Engineer: The target is an anti-sigma factor antagonist from Bacillales: MADINQIDDIVVVTLAGELDNLQANRIRSTISSSIFTGKVRGIIWDLSRLGFMDSAGIGLILGRMRDLAPYNGETFIINPSPTMEKIFNFSGLGSNIRHGSVESVIGEIGGVLYEK

The starting design is an antibody Fv, numbered sequentially along each chain: VH: DVQLQESGPSLVKPSQTLSLTCSVTGDSITDDIWSWIRKFPGNRLEYMGYVFDERFIGYNPSLKSRISITRDTSKNQYYLDLNSVTTEDTATYYCANGGLAYWGQGTLVTVSA VL: DIVLTQSPATLSVTPGNSVSLSCRASQSVSNYLHWYQQKSHESPRLLIKYATTLESGIPSRFSGSGSGTDFTLSINSVETEDFGMYFCQQNAGGSITFGGGTKLEIK

Folding the sequences together gives this model.
């Protein structure tokens, strides 16, 4: 299951259960469209309810990071399982991991604390 | 302490399959990523690929048609199979963990007629 | 593939002097750049991870700096046990590659 919400200029992707190919394609299409408007400065991948993500799922995240690069956008992955954390570290995403709330991570995007 | 040790043949003929074993002691292989790397004559290092489990395996694109990496958690071992070898596959082969912090001692494999 | 270019290929130094080794990436690797030492007949040994973090058990005379595409390994006051090969390695973007190495030898 996947929910995609945009809060101002930040896209929050919430994943739960398992990610199948249909869900992955929908996520890719939706997020790419948002990025190419030029109005997205960050993506937060909320993995709090996700048990596992295979290499195709890792590719989904890496691909969106590449899409964001021309816009200097930031990517964060929150609350991965211990198993997924090892895989993210291996995949060059270790510095993108956070443990905490979506609100606290929004505050890190652009180096600005959000008070509202 | 985590220790890794490579084993297998030191000489393989062209067109055969090179098969190596990495034996891991001091920790279980079940919940980590395990790698194969090789060092050619002339000190060039090449990352060959990794295995976590059947859902998360990756290979260097230059080797993808010839390489297979598998594991056996009951033996705490993982394996490299490299098919259709040529003399250009002569190298020292290393096993290592995913973070490349723990390495085996390496095993020289020569491919020669 | 991301190409890592190390320079110089060989660096001769008298023990007690300090040296810097360069690693340049063909595209940004952020801080996903790591440094290894390999002495003759030994396996590679991790020195620096994530560009600047000293691995546990590594002498403090080793340090790393840089981000993006330009990285430096510095050895302050080289000791006789420091001679050997040095490699950089990146794991950015789902790929892993090594640099060609720098040989550190006694002058």
């Amino acid at each position: 299951m996947a929910d995609i919400n945009q809060i101002d200029d930040i896209v929050v992707v919430t994943l739960a259960g398992e990610l199948d190919n249909l869900q992955a394609n929908r996520i890719r299409s939706t997020i790419s469209s948002s990025i190419f408007t030029g109005k997205v400065r960050g993506i937060i991948w909320d993995l709090s309810r996700l048990g596992f993500m295979d290499s195709a799922g890792i590719g989904l995240i890496l691909g969106r990071m590449r899409d964001l690069a021309p816009y200097n956008g930031e990517t964060f992955i929150i609350n991965p399982s211990p198993t997924m954390e090892k895989i993210f570290n291996f995949s060059g995403l270790g510095s993108n991991i956070r443990h905490g709330s979506v609100e606290s991570v929004i505050g890190e995007i652009g180096g600005v604390l959000y008070e509202k | 302490d985590v220790q890794l040790q490579e084993s297998g043949p030191s000489l393989v003929k062209p067109s055969q399959t090179l098969s190596l074993t990495c034996s891991v002691t001091g920790d279980s292989i079940t919940d980590d990523i395990w790698s194969w790397i090789r060092k050619f004559p002339g000190n060039r290092l090449e990352y060959m690929g990794y295995v976590f489990d059947e859902r998360f395996i990756g290979y260097n694109p230059s080797l993808k048609s010839r390489i297979s990496i598998t594991r056996d958690t009951s033996k705490n071992q993982y394996y490299l199979d490299l098919n259709s070898v040529t003399t250009e596959d002569t190298a020292t082969y290393y096993c290592a963990n995913g973070g490349l912090a723990y390495w085996g001692q390496g095993t020289l494999v020569t491919v020669s007629a | 593939d991301i190409v890592l270019t190390q320079s110089p290929a060989t660096l001769s130094v008298t023990p007690g002097n300090s040296v810097s080794l360069s690693c340049r990436a063909s595209q940004s690797v952020s801080n996903y750049l790591h440094w290894y030492q390999q002495k003759s007949h030994e396996s590679p040994r991790l020195l620096i991870k994530y560009a600047t973090t000293l691995e546990s058990g590594i002498p403090s005379r080793f340090s790393g700096s840089g981000s993006g595409t330009d990285f430096t390994l510095s050895i302050n006051s080289v000791e006789t046990e420091d001679f050997g090969m040095y490699f950089c390695q990146q794991n950015a973007g789902g790929s892993i590659t090594f640099g060609g190495g720098t040989k550190l030898e006694i002058k």

How does it sit?

Analyst: Every structure and outcome here is computed, not measured. Heavy-chain I33, Y50 and F56 and light-chain I96 gather around target F90, while heavy-chain F52 and R55 reach target F52. Light-chain Y32 and N91 hydrogen-bond to the target's backbone nearby.

Engineer: Heavy-chain F56 rests against target D54, S55, I58, I87 and F90. Could F to M at position 56 strengthen binding?

Analyst: No, predicted binding stays level, so we keep the starting design. Methionine holds those contacts except F90, suggesting a flexible hydrophobic side chain can replace the ring.

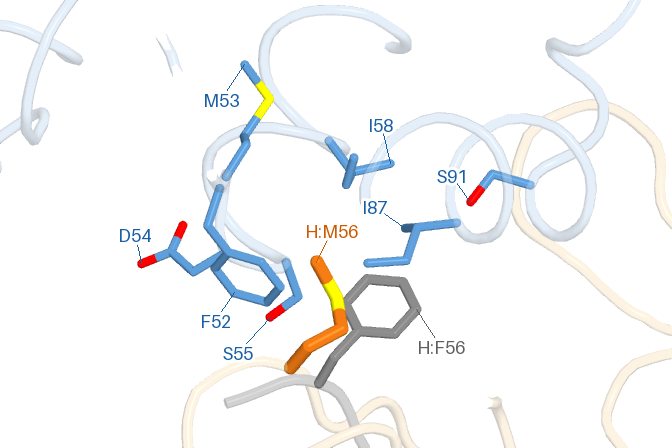
Heavy-chain F to M at position 56 near target I58 and I87, with the old side chain gray, the new orange and the target blue. Here and below, any dashes link polar atoms that lie close in one sampled model; the text follows the consensus of the predictions, so the two can differ.

Engineer: Heavy-chain G98 grazes target F90, and light-chain G94 grazes target L62 and S91. What do G to D at position 98 and G to Y at position 94 do together?

Analyst: They sharply erode predicted binding, and the antibody has no reliable placement. Either the added charge or the bulk could be responsible.

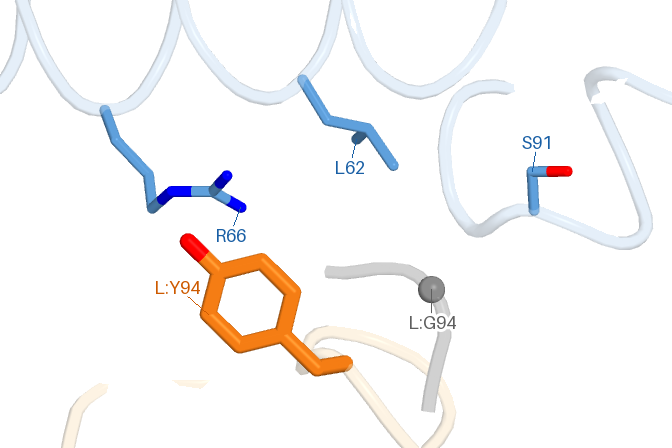
Light-chain G to Y at position 94, overlaid on the earlier pose beside target L62, R66 and S91.

Engineer: Light-chain Y50 brushes target N89. True or false: compared with the running best, Y to H at position 50 changes binding very little.

Analyst: True, as predicted, so it isn't kept. Histidine makes no lasting contact, and this position seems peripheral.

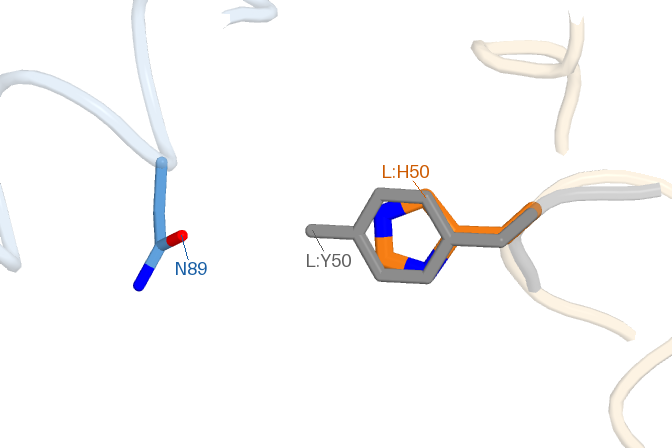
Light-chain Y to H at position 50 near target N89.

Engineer: Take those light touches on target F90 and N89 again. Could heavy-chain G to E at position 98 with light-chain Y to W at position 50 help?

Analyst: No, predicted binding falls. Glutamate only skims F90, and tryptophan finds no stable contact. Both candidates with an acid at 98 lose, so charge may be unwelcome there, but neither isolates it.

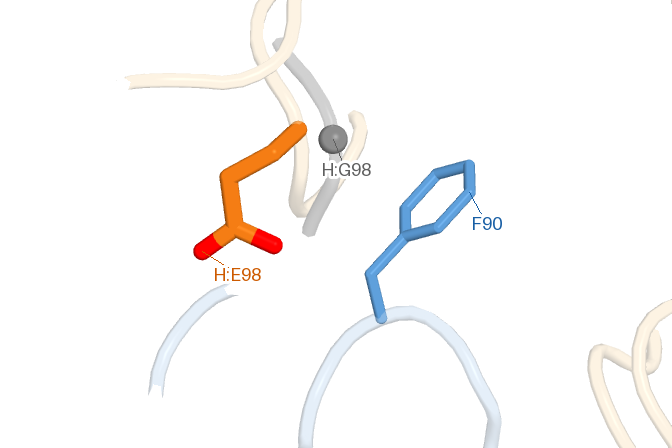
Heavy-chain G to E at position 98 near target F90.

Engineer: Heavy-chain D31 hydrogen-bonds with target K86 through a backbone atom. How does D to Y at position 31 affect binding?

Analyst: Predicted binding drops steeply, with no dependable pose left. Perhaps the acid complements the lysine's positive charge, or the ring doesn't fit.

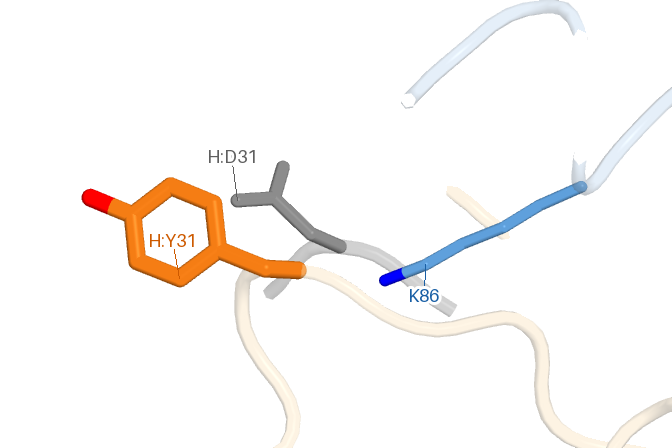
Heavy-chain D to Y at position 31, overlaid on the earlier pose beside target K86.

Engineer: Light-chain G93 just reaches target L62 and S91. True or false: G to M at position 93 makes little difference.

Analyst: False; predicted binding improves, and this becomes the running best. Methionine lies against target L62 and M65, probably covering exposed hydrophobic surface. Light-chain N91, M93 and G94 also gain backbone hydrogen bonds to target S91 and G92.

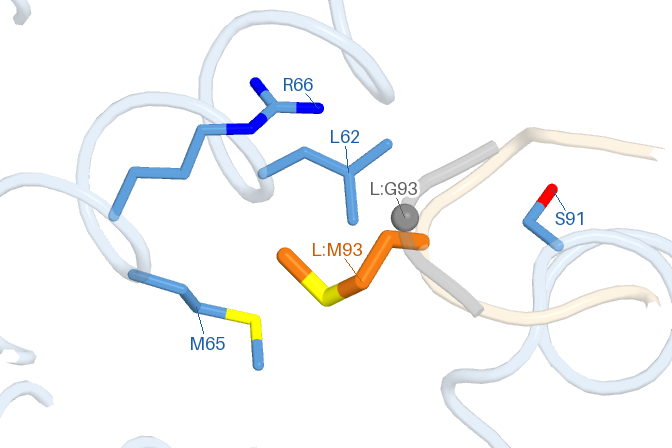
Light-chain G to M at position 93 near target L62, M65, R66 and S91.

Engineer: Heavy-chain F56 now contacts target S55, I87 and F90, while heavy-chain G99 has no regular partner. Could F to M at position 56 with G to N at position 99 boost binding?

Analyst: Yes, it likely does, and both carry forward. M56 meets target D54, S55, I58, M84 and I87; N99 makes no consistent contact. Methionine alone was neutral in the starting design, so neither edit can claim the gain.

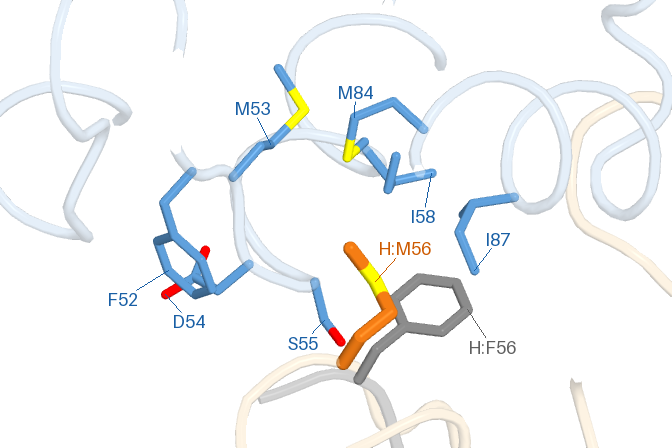
Heavy-chain F to M at position 56 near target D54, S55, I58, M84 and I87.

Engineer: Light-chain Y32 leans on target G92 and hydrogen-bonds to the backbone of target G92, G94 and S95. Explain what Y to N at position 32 does.

Analyst: It boosts predicted binding and joins the running best. Asparagine keeps only the G92 contacts, but light-chain N91 gains a bond to target N89's backbone, and heavy-chain F52 and M56 reach target F52. The smaller residue may let the antibody settle closer.

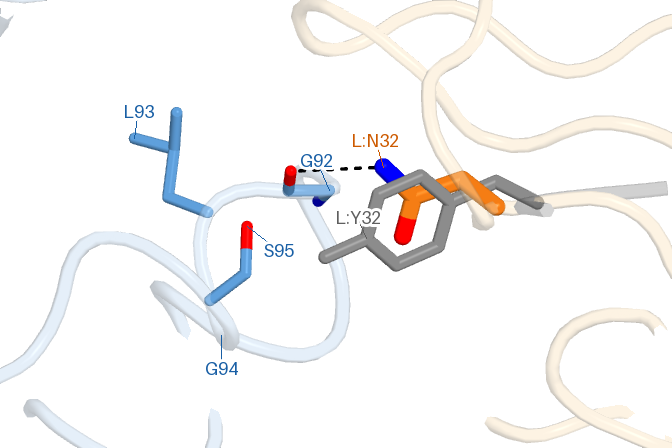
Light-chain Y to N at position 32 beside target G92, L93, G94 and S95.

Engineer: Heavy-chain F52 sits against target F52, T83 and I87. True or false: F to L at position 52 hardly changes binding.

Analyst: True, by prediction, and phenylalanine stays. Leucine retains only T83, so the contacts don't explain the level result.

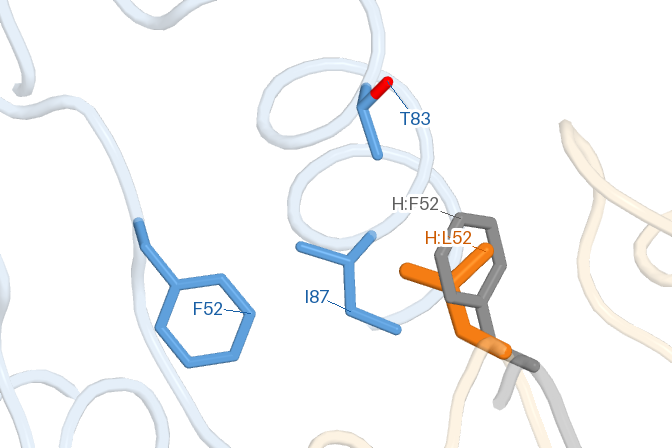
Heavy-chain F to L at position 52 near target F52, T83 and I87.

Engineer: Heavy-chain Y50 presses on target F90. Could Y to R at position 50 improve binding?

Analyst: No, predicted binding is far weaker. Arginine still touches F90, but burying a charge in this hydrophobic cluster is probably costly.

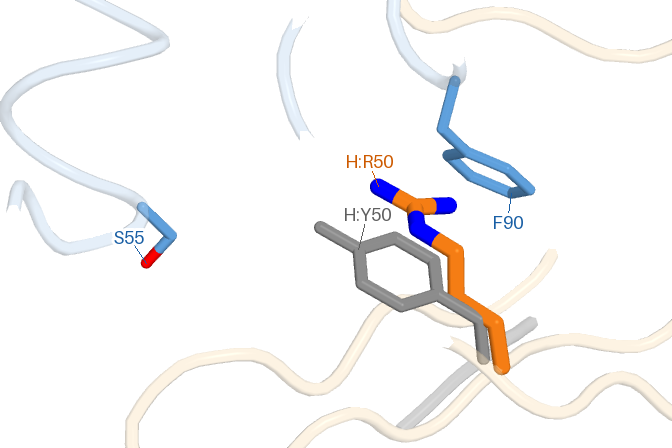
Heavy-chain Y to R at position 50 near target S55 and F90.

Engineer: Heavy-chain S35 skims target F90, and heavy-chain D53 skims target F52. What follows from S to I at position 35 with D to T at position 53?

Analyst: Predicted binding rises, and both enter the running best. I35 packs against F90, while T53 has no persistent contact. Heavy-chain I33, Y50 and M56 add contacts with target K86, I87 and M53 respectively, though some with target F52 go. Fuller burial of F90 is a plausible cause, but the edits aren't separated.

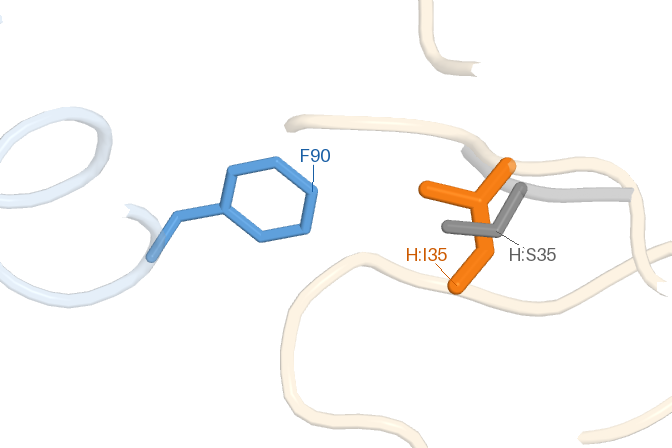
Heavy-chain S to I at position 35 near target F90.

Engineer: Light-chain N91 hydrogen-bonds to the backbone of target N89, F90 and G92. True or false: N to W at position 91 matters little.

Analyst: False; predicted binding deteriorates badly. Tryptophan touches F90 but loses those bonds, and light-chain M93 loses target L62 and S91. Bulk apparently disrupts a close polar fit.

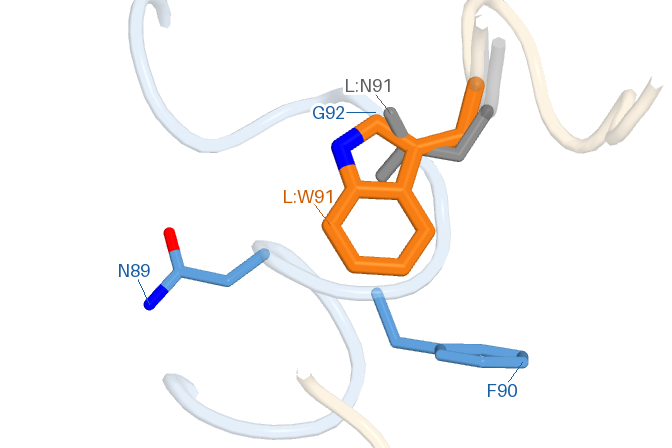
Light-chain N to W at position 91 near target N89, F90 and G92.

Engineer: Heavy-chain I57 is in slight contact with target S55. Could I to F at position 57 tighten binding?

Analyst: No, binding likely stays level, so isoleucine remains. A backbone hydrogen bond to S55 appears, but the ring seems to add nothing.

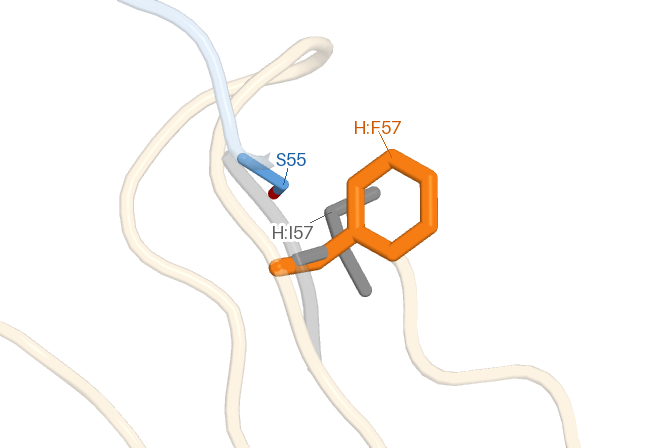
Heavy-chain I to F at position 57 near target S55.

Engineer: Light-chain G94 pairs its backbone with that of target S91. How does G to T at position 94 change binding?

Analyst: It erodes predicted binding. The bond disappears, and threonine merely brushes target L62. The loop may need glycine's flexibility or small size, consistent with the earlier pair containing tyrosine here.

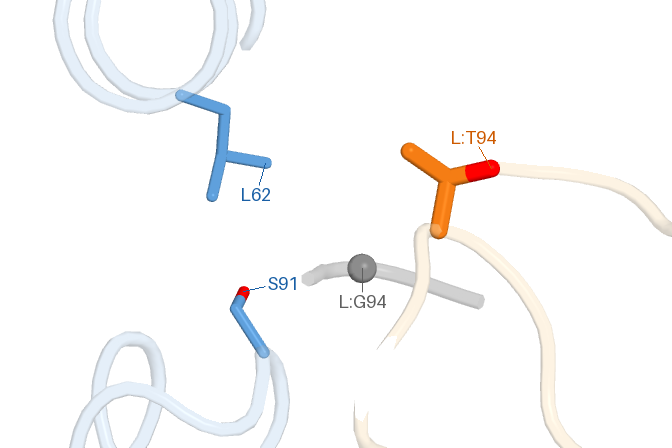
Light-chain G to T at position 94 near target L62 and S91.

Engineer: Light-chain A92 grazes target S91 and G92. True or false: A to L at position 92 leaves binding much the same.

Analyst: False; predicted binding declines. Leucine touches the same residues just as lightly, so the contacts offer no clear reason.

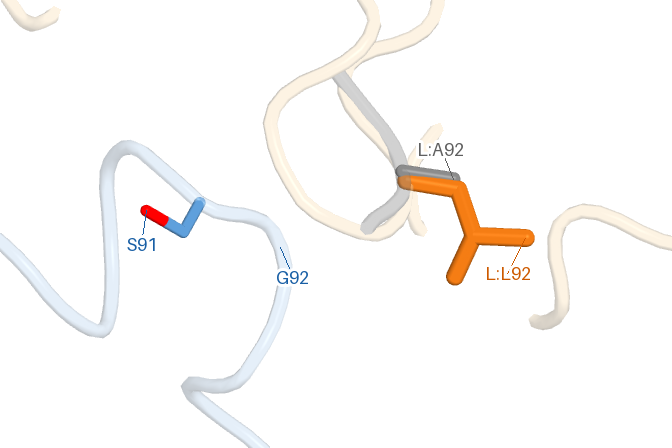
Light-chain A to L at position 92 near target S91 and G92.

Engineer: Heavy-chain N99 has no stable target contact. Could N to P at position 99 boost binding?

Analyst: No, predicted binding holds level, and N99 stays. Proline makes no steady contact either, suggesting asparagine's side chain isn't essential.

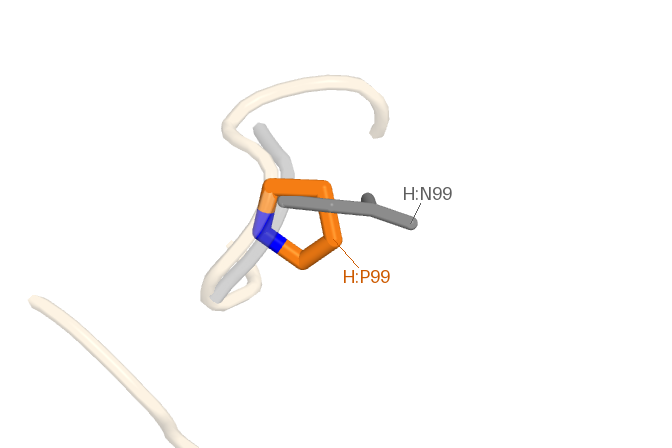
Heavy-chain N to P at position 99, with no target residue close enough to draw.

Engineer: Which design is best overall?

Analyst: The one with heavy-chain I35, T53, M56 and N99 and light-chain N32 and M93. It is predicted to bind far better than the start, with a confidently modelled interface: VH: DVQLQESGPSLVKPSQTLSLTCSVTGDSITDDIWIWIRKFPGNRLEYMGYVFTERMIGYNPSLKSRISITRDTSKNQYYLDLNSVTTEDTATYYCANGNLAYWGQGTLVTVSA VL: DIVLTQSPATLSVTPGNSVSLSCRASQSVSNNLHWYQQKSHESPRLLIKYATTLESGIPSRFSGSGSGTDFTLSINSVETEDFGMYFCQQNAMGSITFGGGTKLEIK

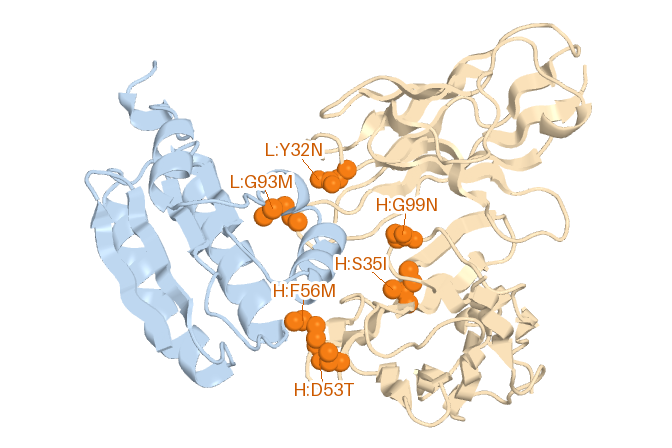
The final complex, target pale blue and binder pale orange, with changed side chains as orange spheres.

Engineer: What does this target want from a binder?

Analyst: The predictions favor hydrophobic or aromatic side chains around target I87 and F90, supplied by heavy-chain I33, I35, Y50, F52 and M56 and light-chain I96, plus light-chain methionine at 93 against target L62 and M65. Along the target's backbone from N89 to G92, they favor compact hydrogen-bonding partners: light-chain N32, N91 and G94. Heavy-chain D31 belongs beside target K86, and heavy-chain R55 forms a modelled salt bridge with target D54. They disfavor charge next to target F90, especially arginine at heavy-chain 50, tyrosine at heavy-chain 31, and extra bulk at light-chain 91, 92 and 94.